Side-chain swaps in a minibinder against a Listeria tRNA methyltransferase

We began with a 68-residue minibinder that laid three helices across a patch of helix, strand and loop on the tRNA (guanine-N(7)-)-methyltransferase of Listeria monocytogenes serovar 1/2a.

The target: MRVKHKPWAKDRLEEFPAIYIKNPEDFKGQWHEVFGNDNPIHIEIGSGKGQFISGMAKANPEINYIGIEMIESVLVSALDKAIEVDVPNLRLVARDAKLLEDCFEKGEIAQIYLNFSDPWPKKRHTKRRLTNPTFLTIYERLLPKAGEIHFKTDNRSLFEYSLVAFSEYNMLLTFVSLDLHNSDYEGNIKTEYEEKFSAKGFPIYRLEAKFDRN

The starting design: MTPEQKAILARAEKRASKVVEEVKEMEPFKEAFKRVVKRAKAYYEAHPDDPDALFRFLFYRSLVEMLQ

Structure prediction before any mutation:
């Protein structure tokens, strides 16, 4: 995936400190103060252009949302969407998923979403996949005992890899679909990518799994 | 089995059945789950008083049995 560099992106993000949290490490253990309530906090890792996370925040005012996207040029598009929906329960963070333990204490994040993450098809890149055991270890340390990962993708090989990875990590599979849009799943909010891909009739794969060890 | 253990087994079988409906045609999946069952069994044997360990073992065991 190629992302066009936008040298102005950092400055624009910093113009909106009510949405963009520049130093999320300063709020570790204190995110309830950032949002001003004790509502559960959900995160999307690789939030992209923000249609999913903004849509979720608008649809669920009783839940706080944080979109996490490492690439600032991409996060600016999510910022524009967040400004448009104008909800108090949405924040954006520019951080690498490997560093999220610096930003959140255990149990502070109630739910993780992984939508259309990069498949990294070459075997030498397996550790870059967001469902690799090295990342699952991070997610387990962020989530409470019954914490869940909700994962969806268009890539069959990534889906099969992730299903095995979750199972080998002894997670409990709570939902599995090889064709999400023709399933009995309710409440799915589509990403920008998902809308385009599914409009062509291609299936979307979904996994939900939870940790039960603490 | 105790009534509690019977309830755990029934829940595990029901959930495994739903997953099998989705993945029964996926070729590499059976061998991966066999490895998972071995690990889940070993974990349960090391933690025999943990009902979550029992549920997870019975879930994956049922899943492998149904995929055969």

The binder's first helix lay along the target strand at T174 and V176. Its second followed the target helix from L163 to E168, and its third covered target residues N170 to L173 and reached D212. Nobody measured binding here; every structure and outcome was computed.

1. Our first round was F29→V, in the binder's second helix, where the phenylalanine had rested on the target's L163 and V164. Our model estimated that the swap greatly boosted binding, and it was carried forward. Valine kept only L163, but the binder's F33 now reached target L173, and its R39 formed a salt bridge with target E168. The smaller side chain may have let the helix settle more snugly.

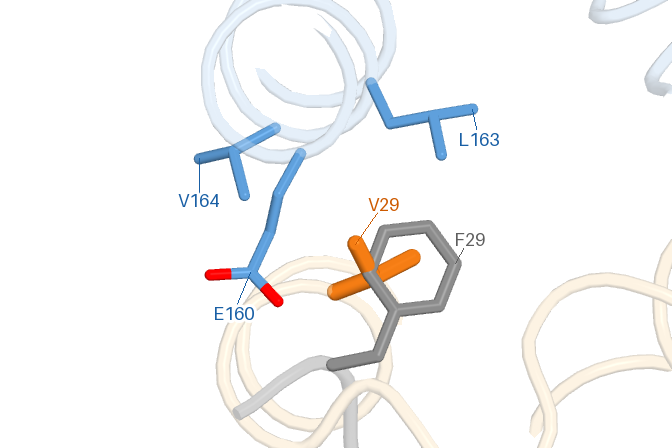
F29→V beside target E160, L163 and V164, with the old side chain gray, the new one orange and target residues blue. Here and below, any dashes link polar atoms that lie close in one sampled model; the description keeps to bonds found in a majority of the models.

2. Next came R39→K, on the same helix. The arginine had paired with the target's E168 and hydrogen-bonded to its backbone and to N170. The variant was predicted to bind better and became the best design so far. Lysine retained just the backbone bond, while the binder's D52 gained a salt bridge to target K145. The local contacts did not explain the gain.

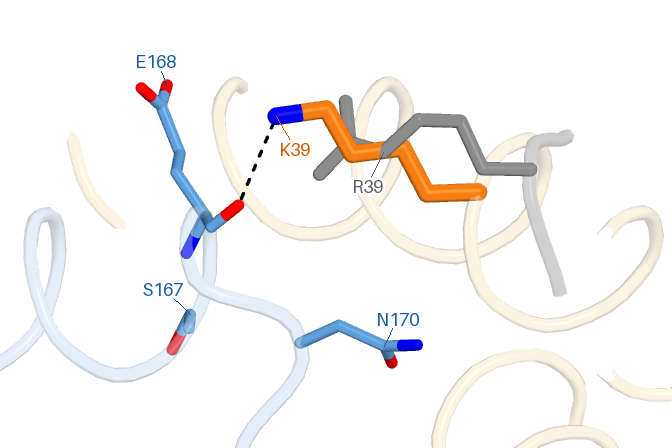
R39→K beside target S167, E168 and N170.

3. Then we had V36→A/F55→H. The valine had touched the target's S167, E168 and N170, and the phenylalanine, in the third helix, had touched target L172. The computed effect was favorable, and both swaps were kept. Histidine stayed on L172, and the backbones of binder A36 and A40 now hydrogen-bonded to N170. Alanine may have allowed a closer approach, though neither swap was tested alone.

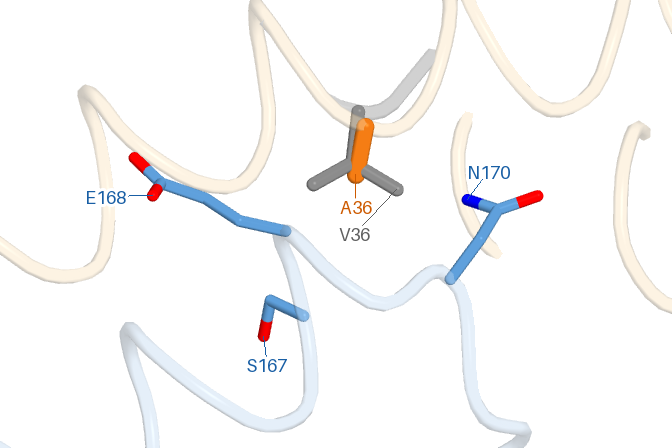
V36→A beside target S167, E168 and N170.

4. K39→R restored arginine where lysine had bonded to the target's E168 backbone and leaned on N170. In the prediction this neither helped nor hurt binding, so lysine stayed. Arginine made the same contacts, suggesting that lysine's earlier advantage depended on the surrounding residues.

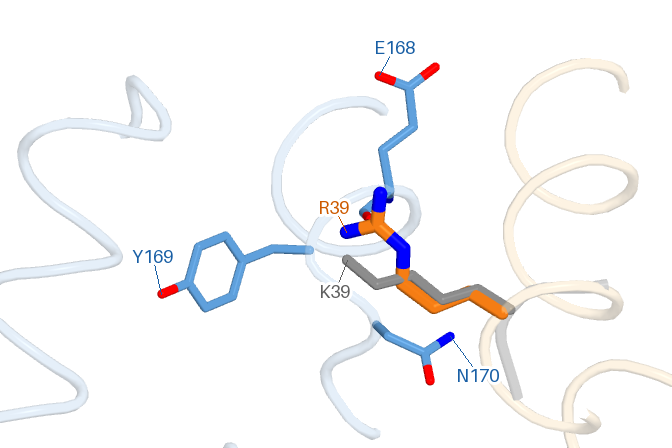
K39→R beside target E168, Y169 and N170.

5. H55→R replaced the third-helix histidine lying against target L172. The variant was expected to associate about as readily as the best design so far and was set aside. Arginine held L172 and formed a salt bridge with target D212, but also approached the target's positive K145. Attraction and repulsion may have cancelled.

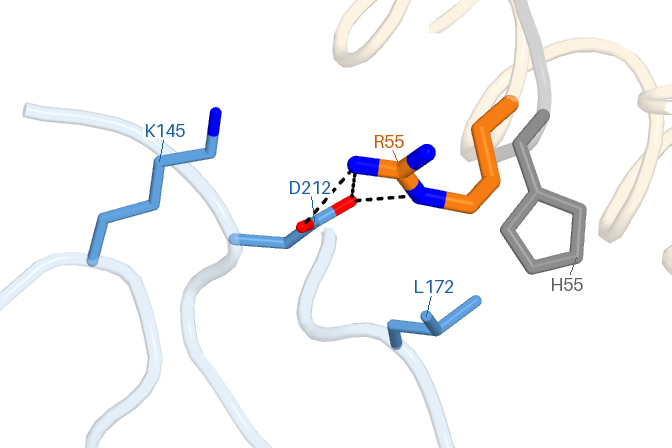
H55→R beside target K145, L172 and D212.

6. V23→A shortened a first-helix residue that had only grazed the target's L163 and V176. The modelled interface was likely equal to that of the best design so far, which kept its valine. Alanine made no lasting contact with the target, and there had probably been little to lose.

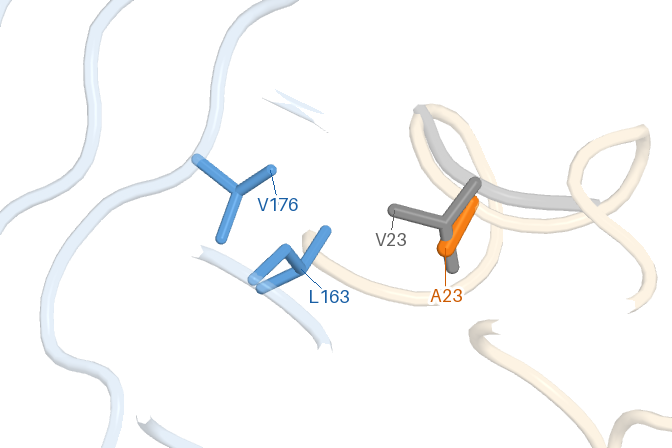
V23→A beside target L163 and V176.

7. Next door was E22→H. The glutamate had lain against target V176 and S177 and hydrogen-bonded to the backbone of L178. Our model estimated that binding was essentially unchanged, and glutamate remained. Histidine touched the same pair and bonded to the V176 backbone instead, apparently an even trade.

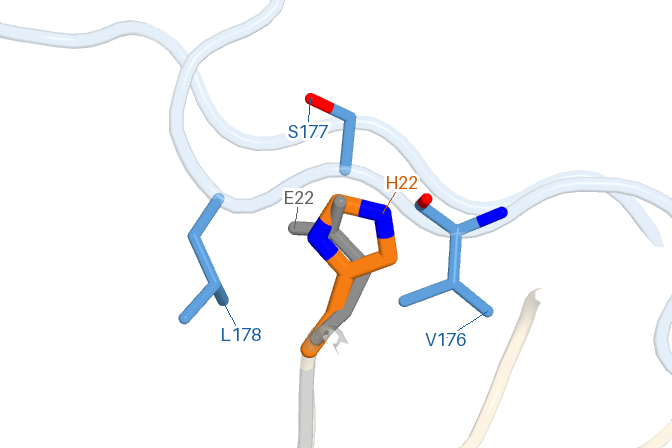
E22→H beside target V176, S177 and L178.

8. E22→D/R56→K changed that glutamate along with a third-helix arginine that had bonded to the target backbone at N170, F211 and D212. This variant was predicted to bind no differently and was not adopted. Aspartate preserved the bond to target L178, and lysine those to N170 and F211. Both kept their charge and seemed to do much the same job.

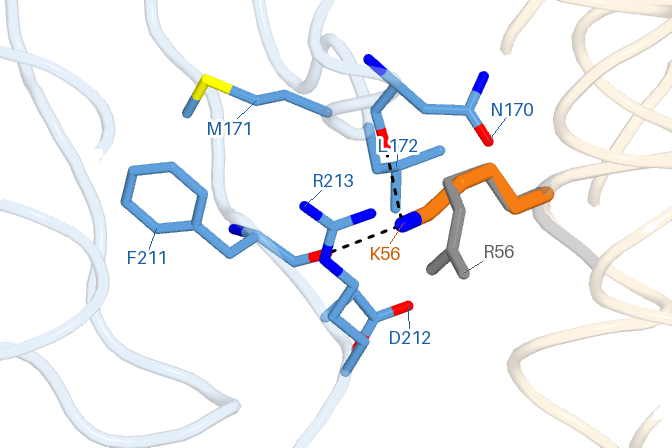
R56→K beside target N170, M171, F211 and D212.

9. A40→H/R56→Y put rings in place of that arginine and of the second-helix alanine whose backbone had bonded to target N170. The computed effect was strongly detrimental, and the pair was dropped. Histidine merely rested on N170, and tyrosine on target M171, L172 and D212. The hydrogen bonds from both positions vanished, as did the one from binder A36. Losing that network probably mattered, but we could not divide the blame.

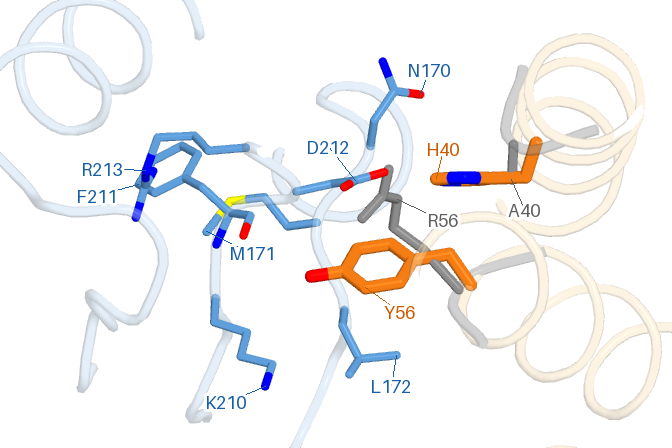
A40→H/R56→Y beside target N170 to L172 and K210 to R213.

10. In M26→Y/A32→N, the methionine, in a binder loop, had touched target E160 and L163, and the second-helix alanine had touched target V164. When modelled, the pair hurt binding, so neither was kept. Those contacts survived, and tyrosine and asparagine even added hydrogen bonds to target E160 and S167 respectively, although binder P28 lost E160. Perhaps the new bonds did not repay the cost of stripping water from polar groups.

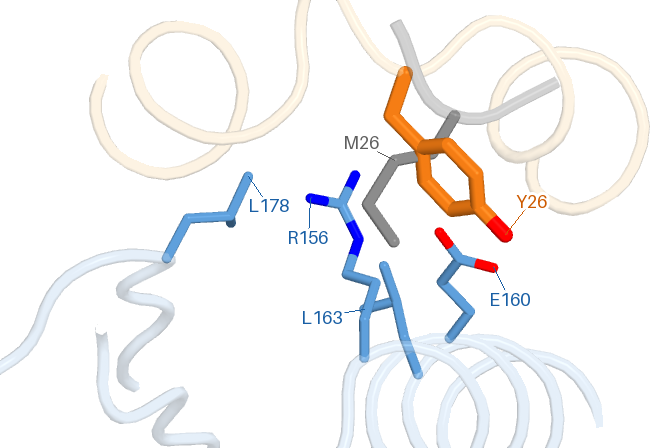
M26→Y beside target R156, E160, L163 and L178.

11. A36→L enlarged the second-helix alanine that had sat against target S167 with its backbone bonded to N170. The variant was expected to associate far less readily than the best design so far, and alanine stayed. Leucine touched target S167 and E168 but lacked the N170 bond, and the binder's first helix lost contacts with target T174 and V176. The extra bulk likely wedged the surfaces apart.

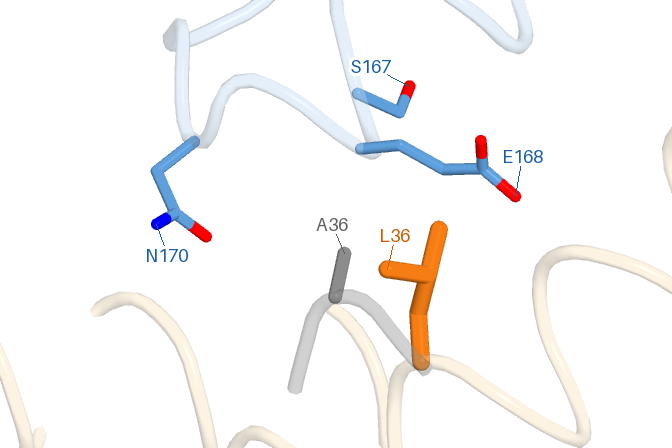
A36→L beside target S167, E168 and N170.

12. V29→S/A40→K altered two second-helix sites: the valine on target L163 and the alanine bonded to target N170. The modelled interface was likely far worse than that of the best design so far, and the pair was discarded. Serine found no stable partner. Lysine bonded to the target backbone from S167 to Y169, while binder A36 and K39 lost their hydrogen bonds. Lost hydrophobic contact, crowding or both could have been responsible.

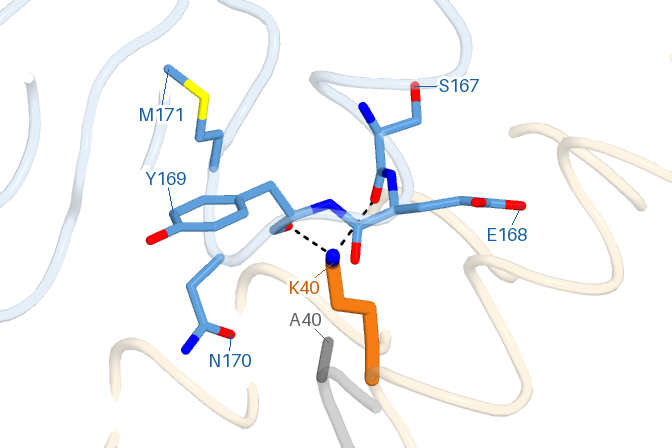
A40→K beside target S167 to M171.

13. F33→Q/F59→V replaced phenylalanines in the second and third helices. Both had touched target L173, with the former also on S167 and the latter on L172. Our model estimated that binding was greatly diminished, so both rings remained. Glutamine hydrogen-bonded to S167 and valine held L172, but neither reached L173. Uncovering that hydrophobic residue was a plausible cause.

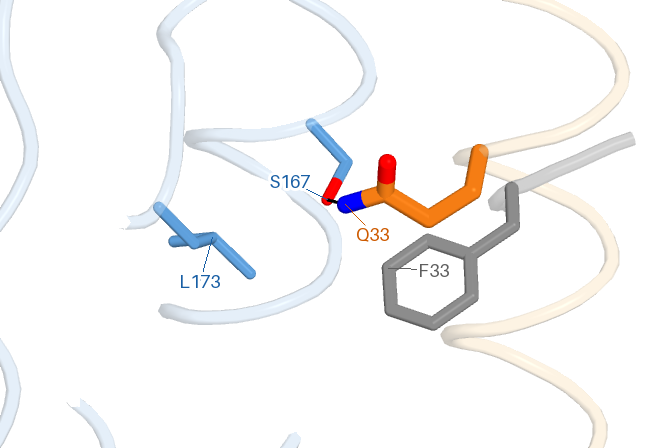
F33→Q beside target S167 and L173.

14. K39→L returned to the lysine that had bonded to the target's E168 backbone and leaned on N170. The variant was predicted to bind worse and was left behind. Leucine still touched N170, but its side chain could donate no hydrogen bond. Since lysine and arginine had both supplied one, this position appeared to prefer a long, positively charged donor.

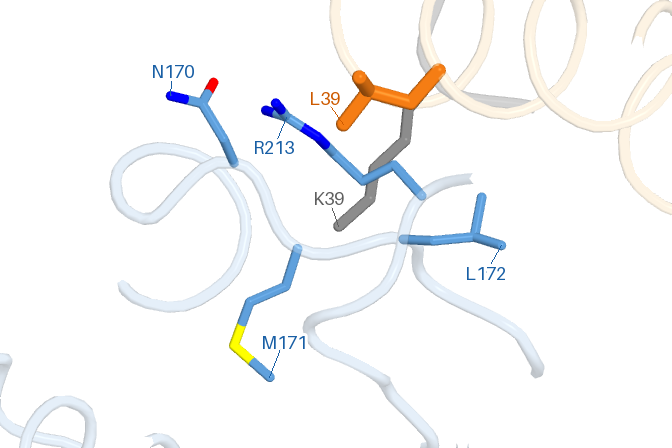
K39→L beside target N170, M171, L172 and R213, with the old binder laid onto the new pose.

15. V19→A/F59→S trimmed the first-helix valine on target V176 and the third-helix phenylalanine on target L172 and L173. The computed effect was strongly detrimental, and neither swap was retained. Alanine only brushed V176, serine scarcely reached L172, and binder R15 also lost L172. Together, the swaps probably removed too much hydrophobic cover from the strand.

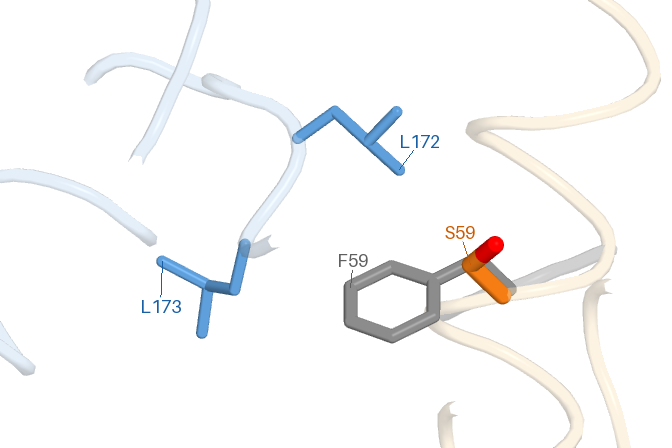
F59→S beside target L172 and L173.

The best design overall came from round 3. It carried F29→V/V36→A/R39→K/F55→H and was predicted to bind far better than the start, with a confidently modelled interface.

Its sequence: MTPEQKAILARAEKRASKVVEEVKEMEPVKEAFKRAVKKAKAYYEAHPDDPDALHRFLFYRSLVEMLQ

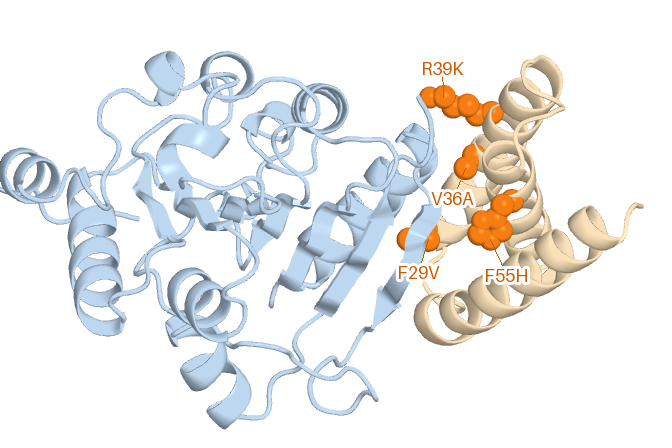
The whole final complex, with the target pale blue, the binder pale orange and the side chains that differ from the start as orange spheres.

So what did this target want from a binder? Along its strand, the predictions favored hydrophobic cover, with binder V19, F33 and F59 over target L172, L173 and V176, although those positions were changed only in paired swaps. On the binder's second helix they favored compact side chains: valine rather than phenylalanine at 29, alanine rather than leucine at 36, and probably alanine at 40. Around target N170 they favored long, positive side chains that could hydrogen-bond to the target backbone, with lysine or arginine serving at binder positions 39 and 56.

Binder positions 22, 23 and 55 tolerated the alternatives tried. The predictions argued against bulk at 36 and a nonpolar residue at 39. From paired swaps, and so less certainly, they also argued against large residues at 40, tyrosine at 56, serine at 29, larger polar residues at 26 and 32, and smaller or polar replacements for the hydrophobic residues covering the strand.